Recognition of a thioredoxin domain by a helical minibinder

The surface covered by this minibinder consisted largely of loops, bordered by helices and a strand, on a thioredoxin domain-containing protein from Gammaproteobacteria. It presented a tryptophan, phenylalanines and small nonpolar groups, with acidic and hydroxyl side chains to one side.

The target sequence was: MMYRLAGKTTSSLALLLLLFACTEVEERPVQAGSITISDVQIDASGESATFQDLGGRPLEISSFAGRKLIVNYWATWCAPCIEEIPALSRAAEILGPEGYVFVLASDESLETISAFIAENEFSGNFIKLNSFFATHGIQAVPSTVLYDESGQEINSWLGAYEWDSPELLTELRSF

The 65-residue binder started as: QNGIAAFALVMELRLLLQGEDDKAVELINKEIFDKYGDKPEITPEDRAEAIALMKKMLEEYKASQ

Here is the predicted structure of the unmutated complex.
Amino acid sequence: MMYRLAGKTTSSLALLLLLFACTEVEERPVQAGSITISDVQIDASGESATFQDLGGRPLEISSFAGRKLIVNYWATWCAPCIEEIPALSRAAEILGPEGYVFVLASDESLETISAFIAENEFSGNFIKLNSFFATHGIQAVPSTVLYDESGQEINSWLGAYEWDSPELLTELRSF
Amino acid sequence: QNGIAAFALVMELRLLLQGEDDKAVELINKEIFDKYGDKPEITPEDRAEAIALMKKMLEEYKASQ
Repeated sequence: MMYRLAGKTTSSLALLLLLFACTEVEERPVQAGSITISDVQIDASGESATFQDLGGRPLEISSFAGRKLIVNYWATWCAPCIEEIPALSRAAEILGPEGYVFVLASDESLETISAFIAENEFSGNFIKLNSFFATHGIQAVPSTVLYDESGQEINSWLGAYEWDSPELLTELRSF
Repeated sequence: QNGIAAFALVMELRLLLQGEDDKAVELINKEIFDKYGDKPEITPEDRAEAIALMKKMLEEYKASQ
């Protein structure tokens, strides 16, 4: 005799409140192979890294090893930063097949960055710089840094540029 | 052209605005950077004016909530 009370979908709704808290405060070791709270403790959010992606996952310059990396520093309050974003996006499309990655980093909150991108219909690899620009030695925006495939800084630019111009593409390729 | 003096001013104001609503901070920083962005240096009088403007804008923002 099978009793099939098929109310299974109700349990899915109860899981929605469990963001990422898969741990519980249980400190009693019970058996061989059991897990204590200390064993499942998650140390850091993405905020302990230099950058986060827009999902809050940690990133470093070394996350891009094997590619030439261009990091553009920008902010929503920086008009010349915003004006150059379309040219950065076009340059990224041109140079992408050549092993370049462009990321656009703001020290603002994930919420501010995400809302701004959506409102302006921008595309690109937008990321968050954790802490403030000044903590990272960034003294002006827009500011752009080129790293080689090993993560070494090889050049930087201060101010806004037409990044997809023949002149700038030639300069970027020259390193 | 690169707004170095105004950038330093915005960074100072960001420290003063820690804990404030992100939208208020965004609006204030934009106003300050637009106003002082072409100045080669920030005088003590410019700084005092910028701080007064920041406080006024923050008060107005909070009143509009």

In the starting design, the binder's first helix laid Phe7, Val10 and Met11 against the target's Trp77, while its second helix met the same residue with Asn29, Lys30 and Phe33. Each variant was made from the running best and compared with it. Nothing here was measured; structures and outcomes alike were predicted.

The change M11S replaced a first-helix methionine that rested on the target's Trp77 and Phe133. The variant was predicted to bind worse than the starting design. Serine made no lasting contact with the target, probably because it was too short and polar to cover the two rings.

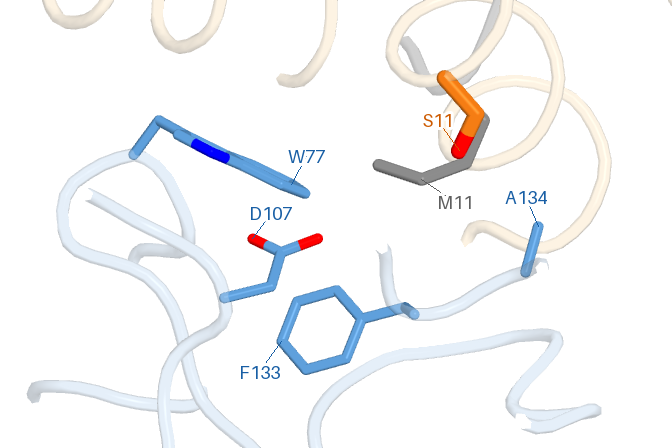
M11S beside target Trp77, Asp107, Phe133 and Ala134, with the old side chain gray, the new one orange and target residues blue. In every panel, a dashed line is a polar contact in that particular model; the text counts only contacts that most of the models share.

In the second helix, K30L put leucine in place of a lysine that lay against the target's Trp77. This variant was predicted to bind far worse, and no reliable arrangement of the complex emerged. Lysine offers an aromatic ring both a flexible hydrocarbon stem and a positive charge, and a branched, neutral side chain may have been a poor substitute.

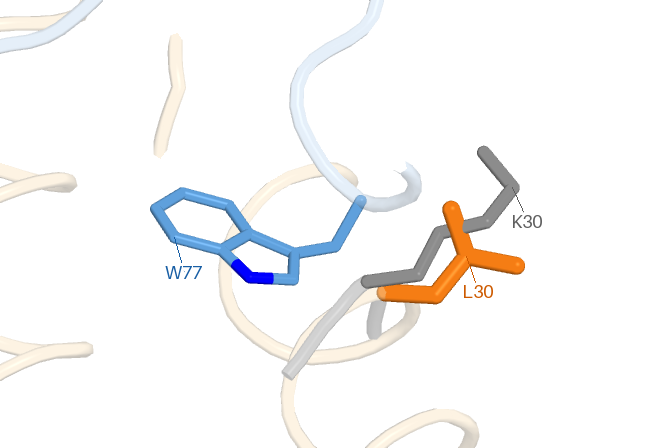
K30L beside target Trp77.

K30T exchanged the same lysine, with its contact to Trp77, for threonine. Predicted binding was worse. Threonine still reached the tryptophan, but the binder's Met11 and Leu15 parted from the target's Phe133 and Phe132, respectively. The lysine may therefore have helped to set how the other helix sat on the target.

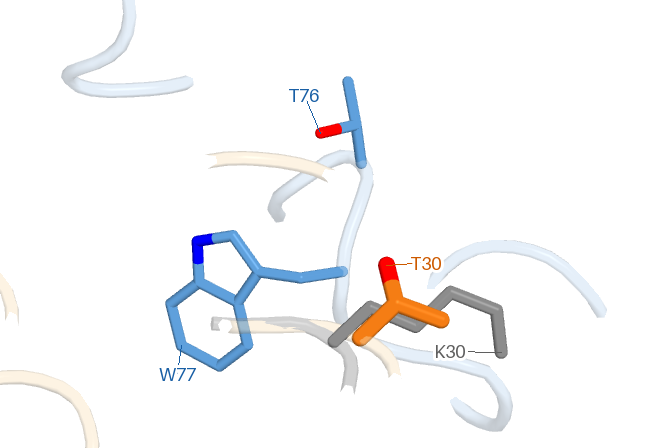
K30T with target Thr76 and Trp77.

Gln18, in a binder loop, only grazed the target's Phe132, and Q18R made it longer and positively charged. The result was predicted to bind worse. Arginine found no consistent partner, and the loss of so marginal a contact did not readily explain the decline.

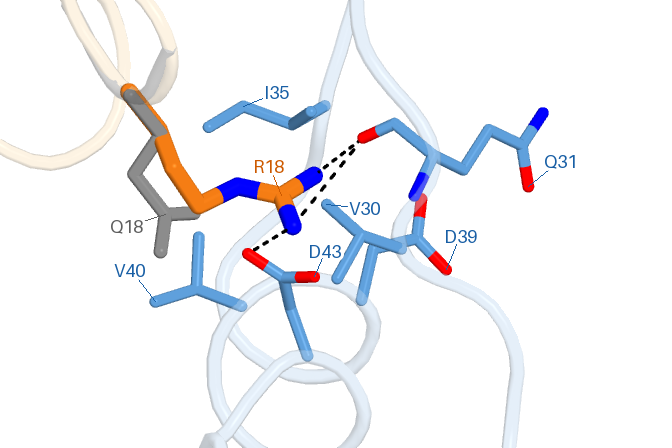
Q18R, with the old binder superimposed on the new pose, and target Val30, Gln31, Ile35, Asp39, Val40 and Asp43.

D22H altered a second-helix aspartate that formed a hydrogen bond with the target's Ser109 while lying near the like charge of its Glu111. The histidine variant was predicted to bind far worse and could not be placed on the target with confidence. A carboxylate is a good acceptor for a serine hydroxyl, and that bond plausibly mattered more than any relief from repulsion.

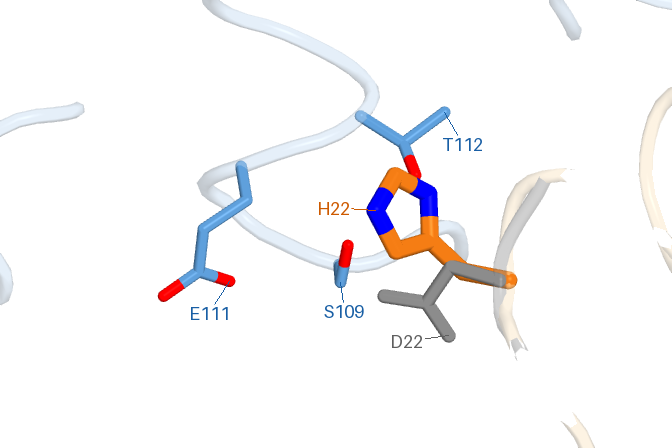
D22H, superimposed on the earlier design's pose, with target Ser109, Glu111 and Thr112.

M11V put a small nonpolar side chain where the binder's methionine touched Trp77 and Phe133 of the target. It was predicted to bind far worse, with no well-defined binding mode. Taken with the serine result, this suggested that nonpolar character alone was insufficient and that methionine's reach and flexibility mattered.

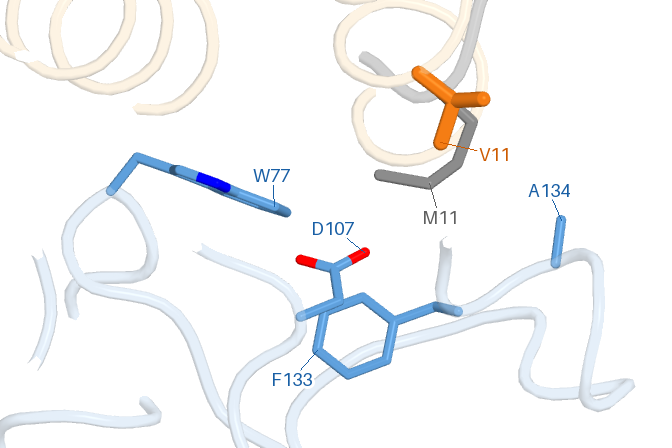
M11V with target Trp77, Asp107, Phe133 and Ala134.

Phe33, in the binder's second helix, leaned on the target's Trp77 and Cys78. Its conversion to leucine, F33L, gave a variant predicted to bind far worse. The geometry of the complex became uncertain, perhaps because leucine lacked the broad, flat face that had fitted beside the tryptophan. The starting design remained the running best.

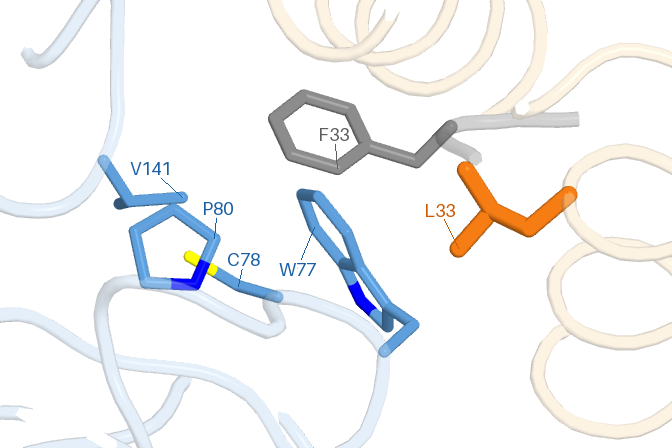
F33L with target Trp77, Cys78, Pro80 and Val141.

G37Y introduced tyrosine at a binder loop glycine that had no stable contact with the target. The variant was predicted to bind far better and became the running best. Tyr37 lay against Pro80, in a target helix. Aromatic faces associate favorably with proline rings, and the gain probably came from extending the interface over this nonpolar patch.

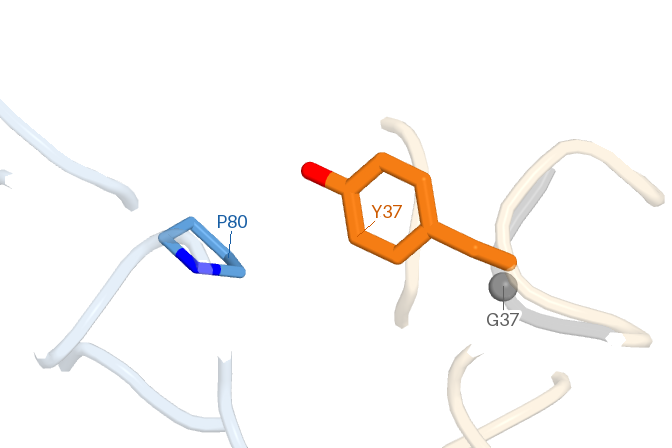
G37Y beside target Pro80.

With Tyr37 in place, M11S again removed the methionine that bridged the target's Trp77 and Phe133. Against the new running best, it was predicted to bind far worse, and its position on the target was unresolved. The added proline contact apparently could not make up for the missing methionine.

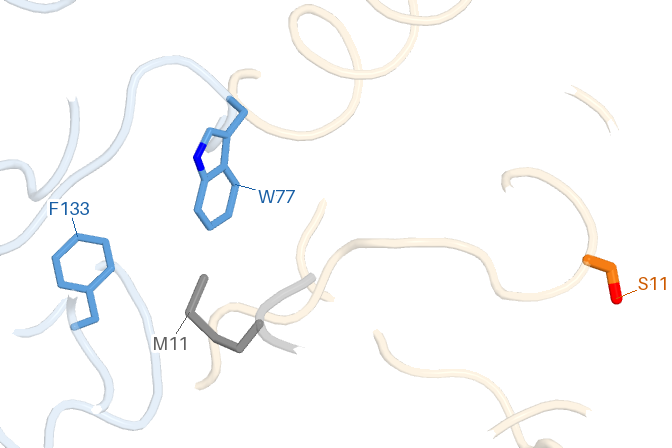
M11S, superimposed on the earlier design's pose, with target Trp77 and Phe133.

F7Y added a hydroxyl to the binder's Phe7, whose ring sat among the target's Trp77, Phe133, Ile138, Gln139, Ala140 and Val141. Binding was predicted to be far worse. Tyrosine kept most of these neighbors but exchanged packing against Ile138 for a hydrogen bond to its backbone, and the binder's Met11 lost Phe133. The new bond probably failed to repay the cost of fitting a polar group into a snug site.

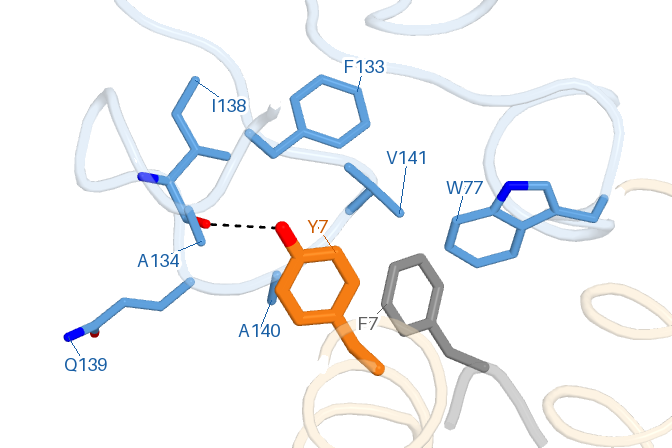
F7Y among target Trp77, Phe133, Ala134 and Ile138 through Val141.

Arg14, in the binder's first helix, formed a salt bridge with the target's Asp107 and touched its Phe132. R14E reversed the charge and was predicted to bind far worse. Glutamate still met Phe132 but brought a negative charge close to Asp107, and the binder's Phe7 drew away from target Ile138. Repulsion in place of attraction was the likely cause.

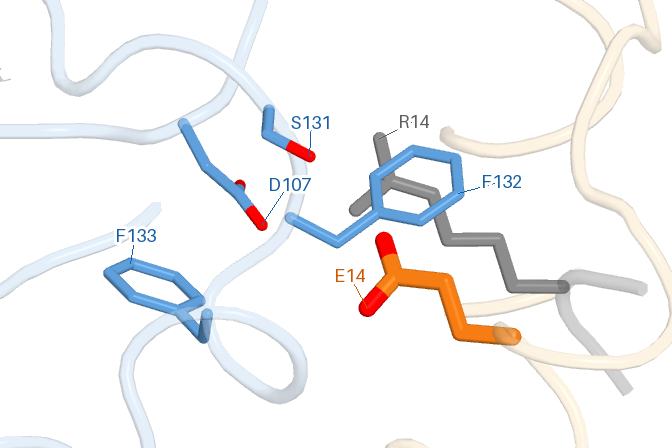
R14E with target Asp107, Ser131, Phe132 and Phe133.

F7L substituted leucine for the binder ring lodged between the target's Trp77, Phe133 and the loop from Ile138 to Val141. The variant was predicted to bind far worse. Leucine reached neither Phe133 nor Ile138, and the binder's Met11 came off Trp77, which suggested that the smaller side chain left the site incompletely filled.

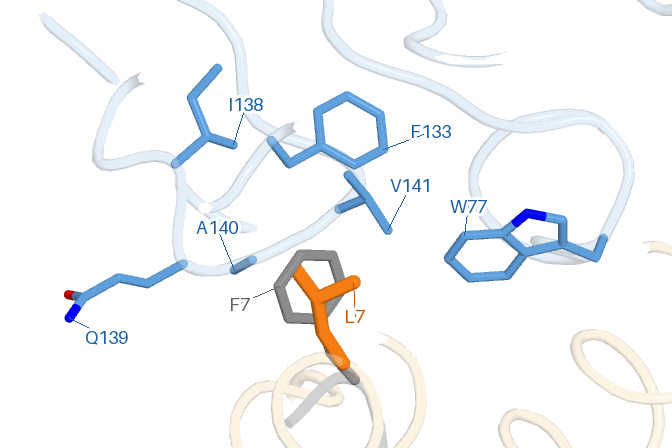
F7L among target Trp77, Phe133 and Ile138 through Val141.

Y37N replaced the binder's loop tyrosine, which covered the target's Pro80, with asparagine. The prediction was for far worse binding. Asparagine held no steady contact, supporting the inference that the earlier gain came from the tyrosine side chain and not merely from removing a flexible glycine.

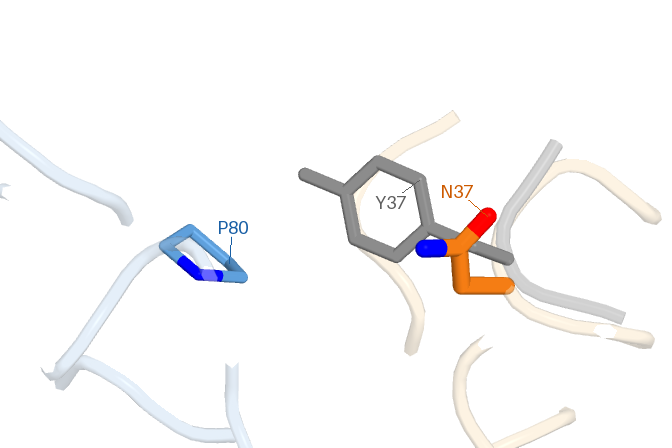
Y37N beside target Pro80.

E26R reversed the charge of a second-helix glutamate that rested on the target's Thr76. This variant was predicted to bind better and became the running best, carrying both Arg26 and Tyr37. Arginine touched the same threonine and formed no new salt bridge, so the contacts alone did not explain the gain. A positive charge may have better suited a region that included the target's Asp107 and Glu108.

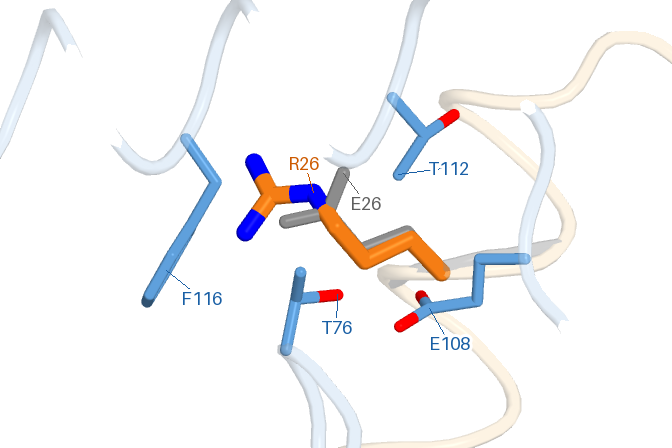
E26R, with the old binder superimposed on the new pose, and target Thr76, Glu108, Thr112 and Phe116.

In this running best, Phe33 touched the target's Pro80 as well as Trp77 and Cys78. F33P replaced it with proline and was predicted to bind far worse, yielding no dependable model of the complex. Besides removing the aromatic ring, proline may have distorted the second helix, since it cannot donate a backbone hydrogen bond.

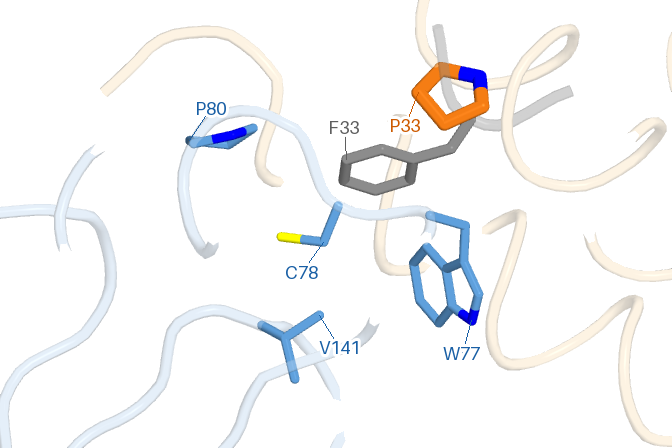
F33P with target Trp77, Cys78, Pro80 and Val141.

F7I placed isoleucine where the binder's phenylalanine spanned the target's Trp77, Phe133 and Ile138 through Val141. It was predicted to bind far worse. Isoleucine retained only Trp77 and Val141, and the binder moved: its Met11 gained Ile138, Gln139 and Ala140, while its Phe33 lost target Cys78 and its Tyr37 lost Pro80. Methionine seemed to take up some of the vacated space at the expense of the other end of the interface.

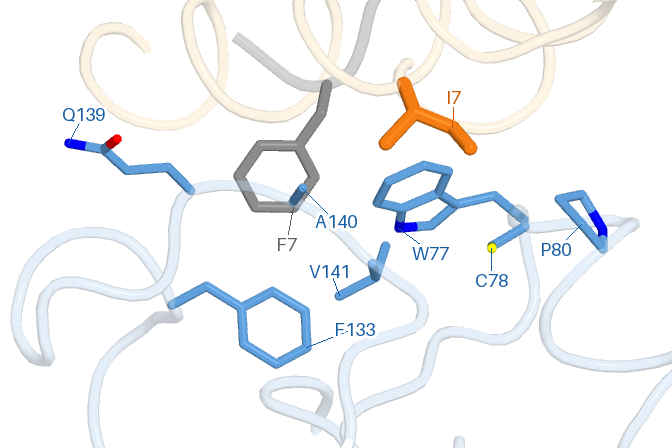
F7I with target Trp77, Cys78, Pro80, Phe133 and Gln139 through Val141.

F7G removed the side chain from that same site altogether. The variant was predicted to bind worse. Glycine scarcely brushed Trp77, and the binder settled differently, with its Gln1 hydrogen-bonded to the backbone of target Ala160, its Ile4 against Leu158 and its Met11 against Gln139. These compensations may explain why losing the side chain cost less than the other replacements had.

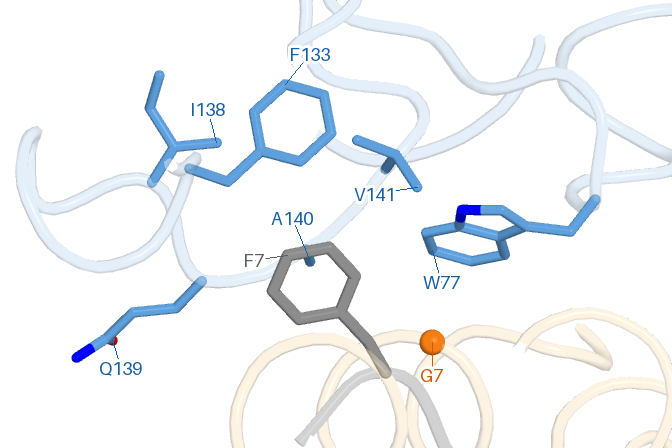
F7G among target Trp77, Phe133 and Ile138 through Val141.

Y37K exchanged the binder tyrosine lying on the target's Pro80 for lysine. Far worse binding was predicted. Lysine did not engage the target steadily, and although the binder's Arg14 gained a hydrogen bond to the backbone of target Asp107, its Phe7 lost Ile138. A long, flexible side chain appeared no more able than asparagine to stand in for the ring.

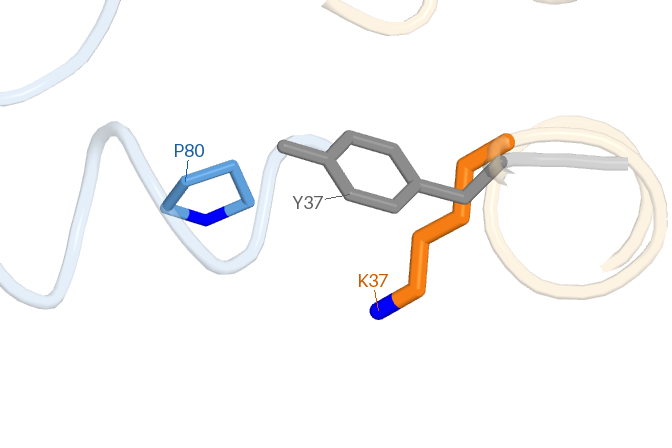
Y37K beside target Pro80.

The best design overall combined G37Y and E26R. It was predicted to bind far better than the starting design, with a confidently modelled interface.

Its sequence was: QNGIAAFALVMELRLLLQGEDDKAVRLINKEIFDKYYDKPEITPEDRAEAIALMKKMLEEYKASQ

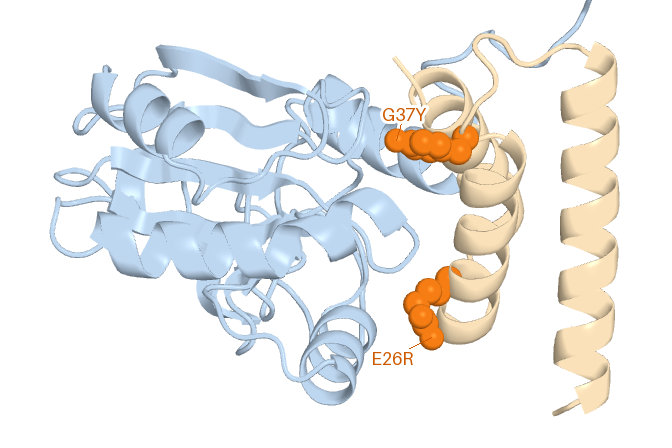
The whole final complex, with the target pale blue, the binder pale orange and the changed side chains, Arg26 and Tyr37, as orange spheres.

The predictions favored a binder that enclosed the target's Trp77 and covered the nonpolar surface on either side. That meant phenylalanine at binder position 7 for the site between Trp77, Phe133 and the Ile138 to Val141 loop, a long and flexible methionine at 11, phenylalanine at 33 beside Cys78, and a tyrosine ring at 37 over Pro80. Among the binder's charged residues, they favored Lys30 along the tryptophan, Asp22 paired with target Ser109, and arginine over glutamate at 14 and 26, near the target's acidic loop.

They disfavored shortening Met11, replacing Lys30 with leucine or threonine, putting histidine at 22 or arginine at 18, and exchanging any of the binder's interface rings for a nonaromatic side chain. Even changes usually considered conservative, leucine at 7 or 33 and tyrosine at 7, carried large predicted penalties on this surface.